# Designing a minibinder against a bacterial DUF2251 domain-containing protein

How does a small helical protein grip a surface that is acidic in one place and greasy in the next? Our target, a bacterial DUF2251 domain-containing protein, presents an aspartate-rich loop, strands bearing tyrosines and aliphatic side chains, and a loop crowded with prolines. A partner has to cover the nonpolar parts without stranding the polar ones. Every structure and binding effect here, however plausible, is computed rather than measured.

The target sequence: MAARLVAEQEIRVGEPIVLEGASPTPPFAVVFEDDGDTGYFYALDTSREGNPIVDALHIYNVAGVTDRHLPSTVQIVWSADDRKAALLINGYPHAVFDFAAQRGYCRGGFPPPAPNGWTKHGHEWDDGVQELFR

Our starting binder, of 88 residues: NELEELEEELDEEEKDLPEDKRKAKKKLRKKLKKIYKKLEKEAKKAKSEKELEELKDETAKEMFDEMLKYPQASSVFDKFYELVRKVN

Each variant makes its swaps in the running best binder and is compared with it.

1. We begin in helix 4 with p.Phe77Leu, and the predicted binding call is a large loss. The phenylalanine rests against the target's Phe110 and Pro111, whereas with leucine the binder cannot be placed reliably. Being hydrophobic is apparently not enough; the ring's size and flat face probably matter. Phenylalanine stays.

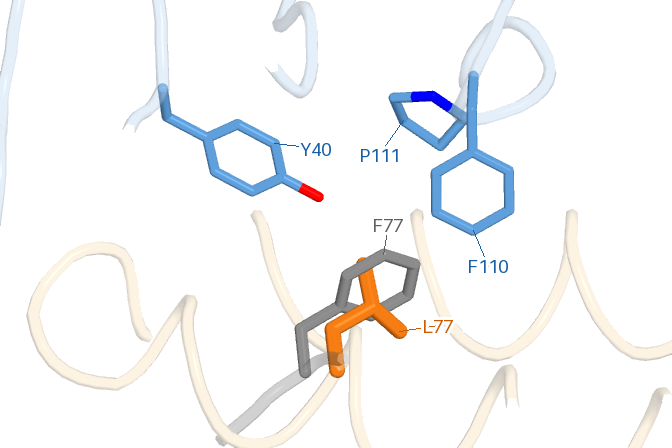
The p.Phe77Leu swap, with the old side chain gray, the new one orange, and target residues Tyr40, Phe110 and Pro111 blue. The close-ups each come from a single predicted structure, whose polar contacts are dashed; the discussion ignores those that don't recur across predictions.

2. With p.Gln72Lys in place, in the loop before helix 4, predicted binding falls. A positive charge near the target's Glu33 and Asp35 sounds attractive, but lysine, like glutamine, only grazes them. The contacts do not explain the loss, and we keep glutamine.

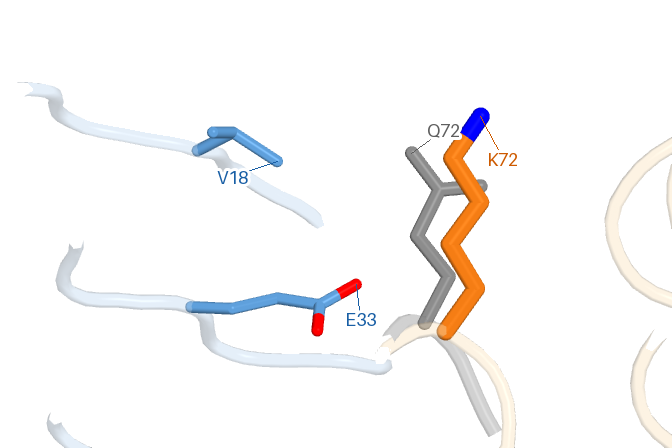
The p.Gln72Lys swap with target residues Val18 and Glu33.

3. In this model, p.Tyr81Glu in helix 4 appears to leave the binder far worse at binding. Tyrosine lies against the target's Phe110, and no dependable complex emerges with glutamate. A carboxylate is presumably a poor partner for that nonpolar ring, so tyrosine remains.

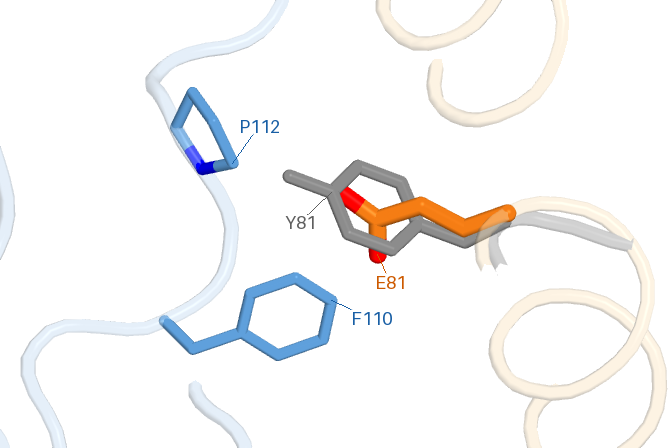
The p.Tyr81Glu variant laid onto the earlier design's pose, with target residues Phe110 and Pro112.

4. With p.Lys61Arg introduced in helix 3, the computed affinity rises. The charge is unchanged, but the contact shifts from the target's Pro115 to Pro113. Arginine's flat guanidinium group may sit better along this proline-rich loop. This becomes the running best.

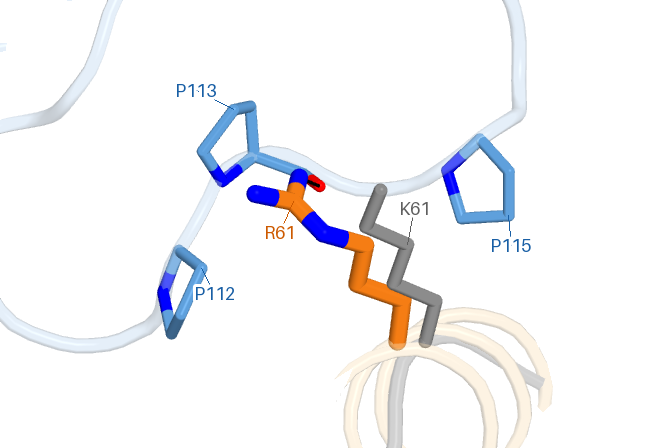
The p.Lys61Arg swap with target residues Pro112, Pro113 and Pro115.

5. At the same position, the predicted call for p.Arg61Asn is a large loss. Asparagine meets the target's Pro115 instead of Pro113, and is perhaps too short to cover the loop as arginine does. A new contact between binder Lys21 and target Pro16 does not make up the difference. Arginine stays.

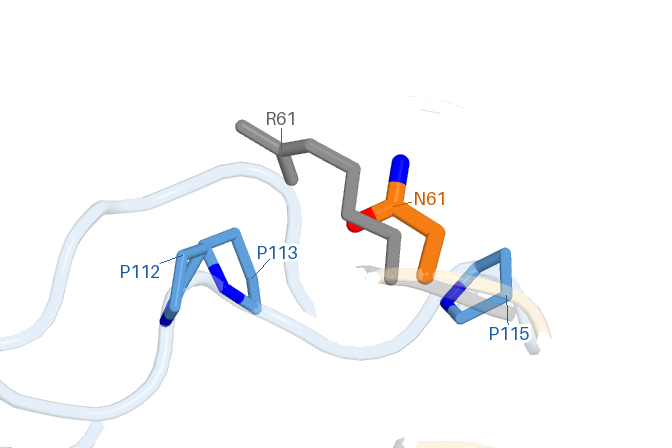
The p.Arg61Asn swap beside the target's Pro112, Pro113 and Pro115.

6. With p.Arg61Met in place, modelled binding falls sharply. Methionine is long and nonpolar, yet it too trades the target's Pro113 for Pro115. In this setting, length alone seems no substitute for the guanidinium group, and we carry arginine forward.

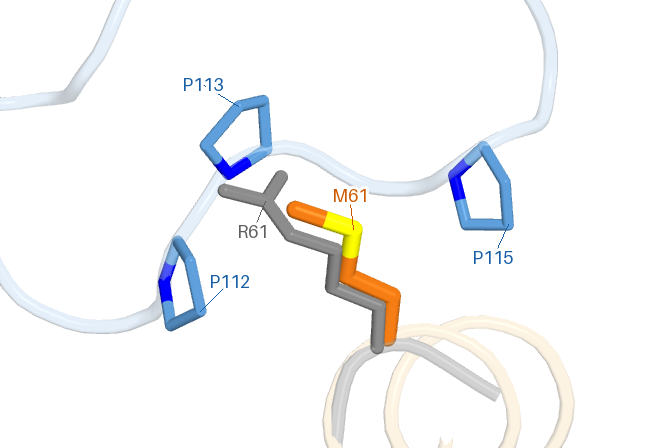
The p.Arg61Met swap and the target's Pro112, Pro113 and Pro115.

7. Back in helix 4, p.Asp78Arg appears to leave the modelled binder far worse at binding. Aspartate touches the target's Thr38 and Tyr40 and hydrogen-bonds to the latter; arginine yields no trustworthy placement. Acidic as the site is, this spot probably suits a short hydrogen-bond acceptor. We keep aspartate.

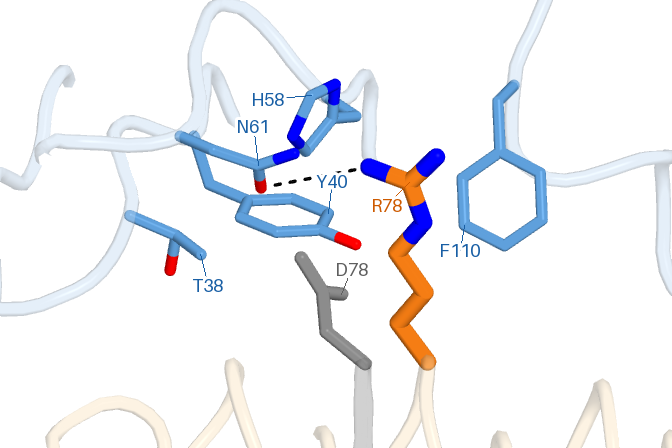
The p.Asp78Arg swap with target residues Thr38, Tyr40, His58, Asn61 and Phe110.

8. With p.Tyr81Arg introduced, the expected affinity drops steeply. We give up the ring that meets the target's Phe110, and the bound arrangement becomes uncertain. Both charges have now fared badly here, suggesting a need for an uncharged, perhaps aromatic, surface. Tyrosine stays.

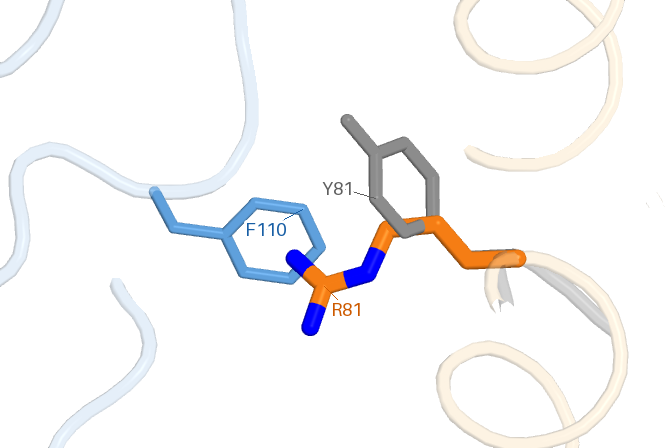
The p.Tyr81Arg variant laid onto the earlier design's pose, with target residue Phe110.

9. The computed binding call for p.Tyr81Trp is a loss. Tryptophan keeps the contact with the target's Phe110 and adds Pro112, so touching more does not guarantee a better design. The penalty is milder than for the charged residues, which suggests that a ring helps but the larger indole fits less well. We retain tyrosine.

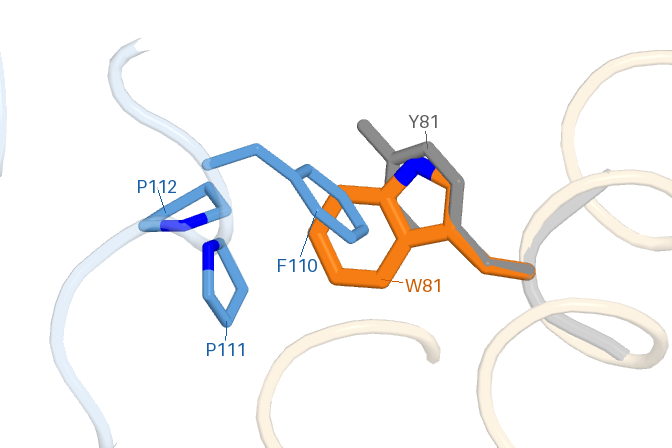
The p.Tyr81Trp swap with target residues Phe110, Pro111 and Pro112.

10. With p.Leu68Phe in helix 3, predicted binding falls a long way. Leucine nestles against the target's Ile53 and Asp55, with a backbone hydrogen bond to Asn51. Phenylalanine gives no reliable complex to inspect, but its rigid ring may be too bulky here. Leucine stays.

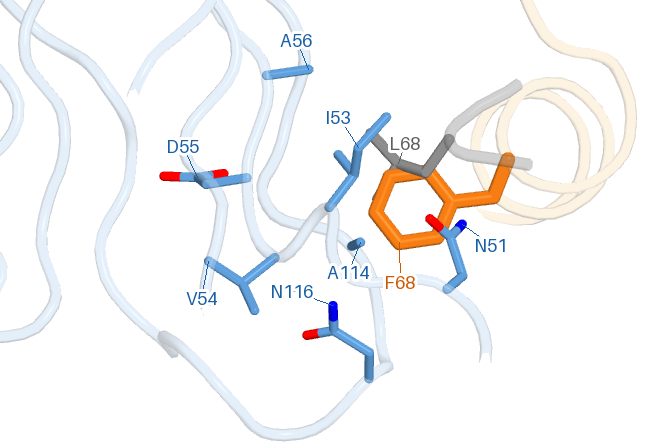
The p.Leu68Phe swap among target residues including Asn51, Ile53, Asp55 and Ala56.

11. In this model, p.Phe64Thr in helix 3 appears to leave the binder better at binding. Phenylalanine spans the target's Ala56 and Pro111 through Ala114. Threonine keeps Pro113 and Ala114 and hydrogen-bonds to the backbone of Pro112. Binder Asp65 now reaches target Ala114, binder Leu68 gains target Tyr42 and Val54, and binder Glu13 no longer sits near the like charge of target Asp37. A smaller side chain may let the helix settle more snugly. This is our new running best.

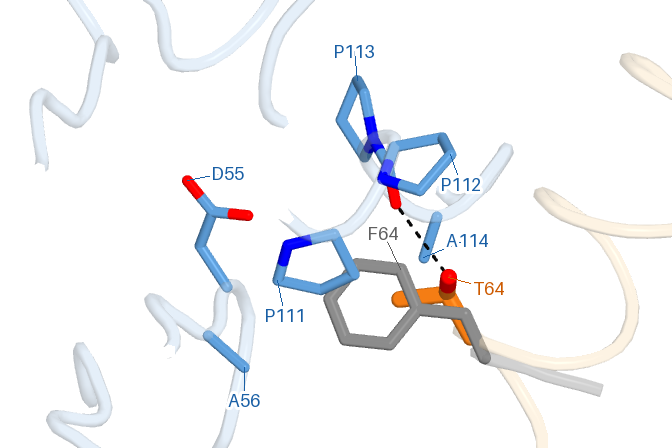
The p.Phe64Thr swap with the target's Asp55, Ala56 and Pro111 through Ala114.

12. With p.Ala60Gly introduced in helix 3, the computed affinity holds about steady. Removing the methyl group all but ends a contact with the target's Pro112, while binder Met67 picks up target Ala56. The two changes may offset each other, or both may be minor. The running best keeps alanine.

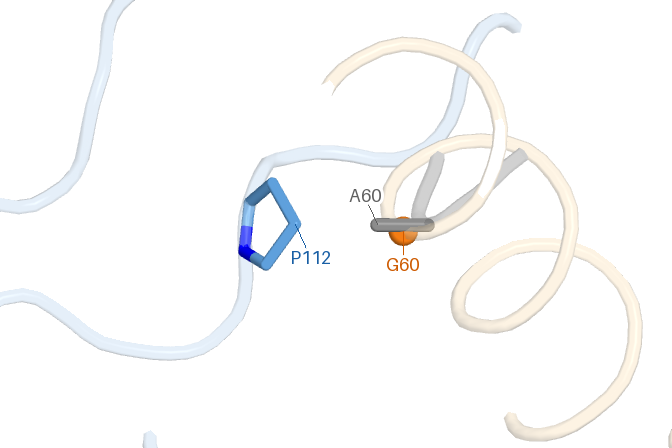
The p.Ala60Gly swap with target residue Pro112.

13. For p.Arg61Met, p.Glu62Phe and p.Leu68Thr together, all in helix 3, the predicted call is essentially no change. Methionine shifts the contact from the target's Pro113 to Pro115, and phenylalanine leans on that same Pro115, which glutamate only brushed. Threonine keeps target Ile53 and the backbone bond to Asn51, and adds another hydrogen bond to Asn51, but gives up Tyr42, Val54, Asp55 and Ala56. Binder Ser75 also engages target Thr38. Methionine alone was costly earlier, so something here, or the threonine now at binder position 64, may compensate. None of the three swaps is carried forward.

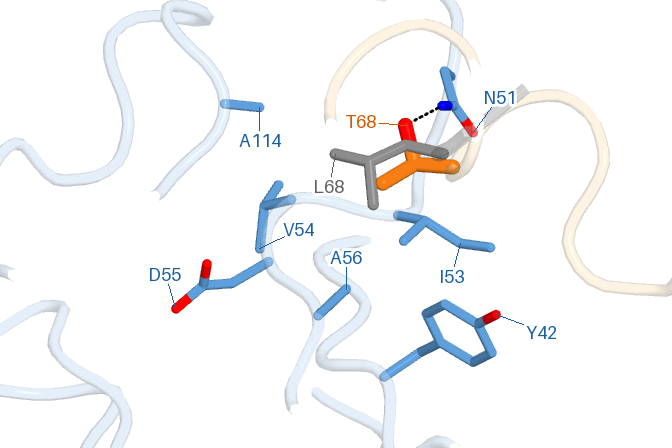
The p.Leu68Thr swap among target residues including Tyr42, Asn51 and Ile53.

14. With p.Asn1Ser at the amino terminus and p.Ser74Ala and p.Ser75Gly in helix 4, predicted binding rises. The terminal residue has no lasting target contact in either form. Alanine stays against the target's Tyr40 and exchanges serine's hydrogen bond to Thr38 for a backbone bond to Asp35. Glycine loses the contact with target Asp37 and bonds to Asp35 through its backbone, where serine used its side chain. Small residues may let the main chain approach that aspartate, although no swap can be credited separately. All three enter the running best, even though binder Glu13 is again near target Asp37.

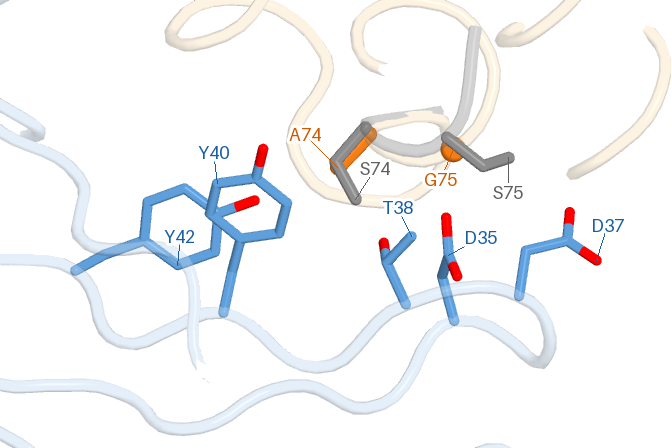
The p.Ser74Ala and p.Ser75Gly swaps with target residues Asp35, Asp37, Thr38, Tyr40 and Tyr42.

15. In this model, p.Ala74Lys, p.Gly75Tyr and p.Tyr81Ile in helix 4 appear to leave the binder far worse at binding. Lysine forms a salt bridge with the target's Asp35, the new tyrosine touches Asp37, and isoleucine still meets Phe110. But both backbone bonds to Asp35 disappear. In helix 2, binder Lys21 loses its bond to the backbone of target Asp35, and binder Lys25 its salt bridge with target Asp37. Bulk may disrupt this polar network, and losing the ring at binder position 81 may also contribute. We keep none of these swaps.

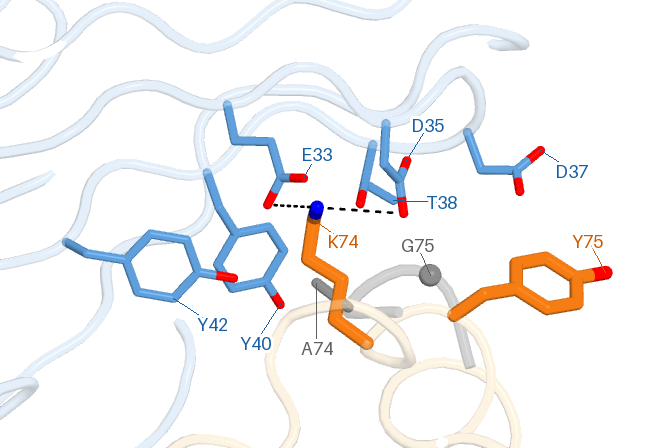
The p.Ala74Lys and p.Gly75Tyr swaps among target residues including Asp35, Asp37 and Tyr40.

16. With p.Thr64Val introduced, the expected affinity holds roughly steady. Valine has threonine's shape without the hydroxyl, so it loses the hydrogen bond and rests on the target's Pro111, Pro112 and Ala114. Compact size therefore seems more important than that bond. Binder Ala60, Arg61 and Met67 lose contact with target Pro112, Pro113 and Tyr42 respectively, so the Pro113 contact probably does not fully explain arginine's advantage. Threonine stays.

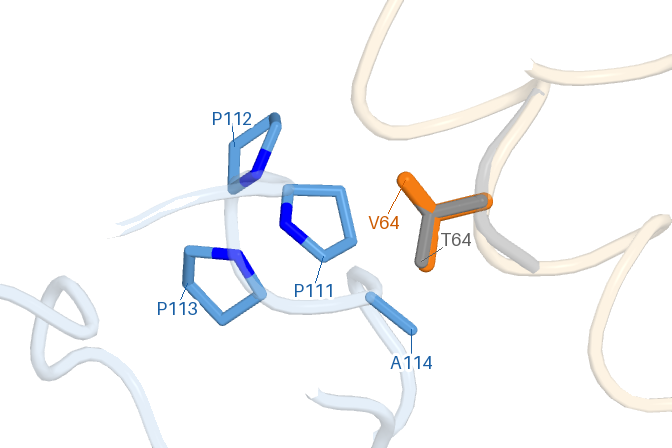
The p.Thr64Val swap with the target's Pro111, Pro112, Pro113 and Ala114.

The overall best is variant 14, which carries p.Asn1Ser, p.Lys61Arg, p.Phe64Thr, p.Ser74Ala and p.Ser75Gly. It is predicted to bind far better than the start, and its interface is modelled with confidence.

Its sequence: SELEELEEELDEEEKDLPEDKRKAKKKLRKKLKKIYKKLEKEAKKAKSEKELEELKDETAREMTDEMLKYPQAAGVFDKFYELVRKVN

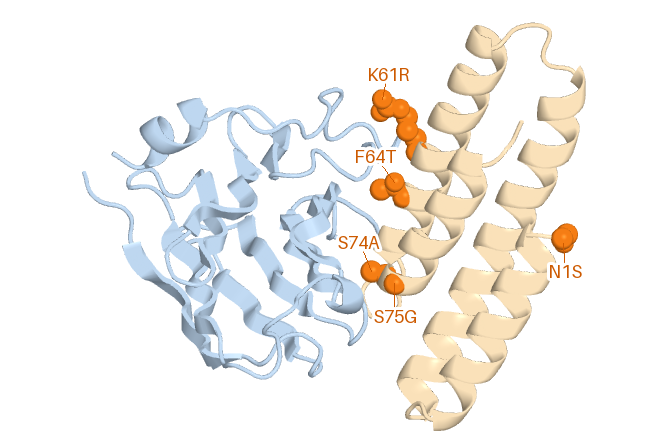
The final complex, with the target pale blue, the binder pale orange, and side chains that differ from the start as orange spheres.

So what does this target want? Against its Phe110 and the adjoining prolines, the predictions favor the binder's aromatic Phe77 and Tyr81, arginine at position 61, and a compact threonine or valine at 64. Along the strands, they favor binder Asp78 bonding to target Tyr40, and binder Leu68 beside target Ile53, with the untested binder residues Met67 and Pro71 packing nearby. At the acidic loop, they favor small residues at binder positions 74 and 75, tested only in combination, whose backbone bonds to target Asp35 while binder Lys21 and Lys25 hold the same loop.

The predictions argue against removing, enlarging or charging the ring positions as we have seen at binder 77 and 81, reversing the charge at 78, putting phenylalanine at 68, and probably crowding 74 and 75. They favor side chains sized to their patch of target over ones that simply add charge or contact.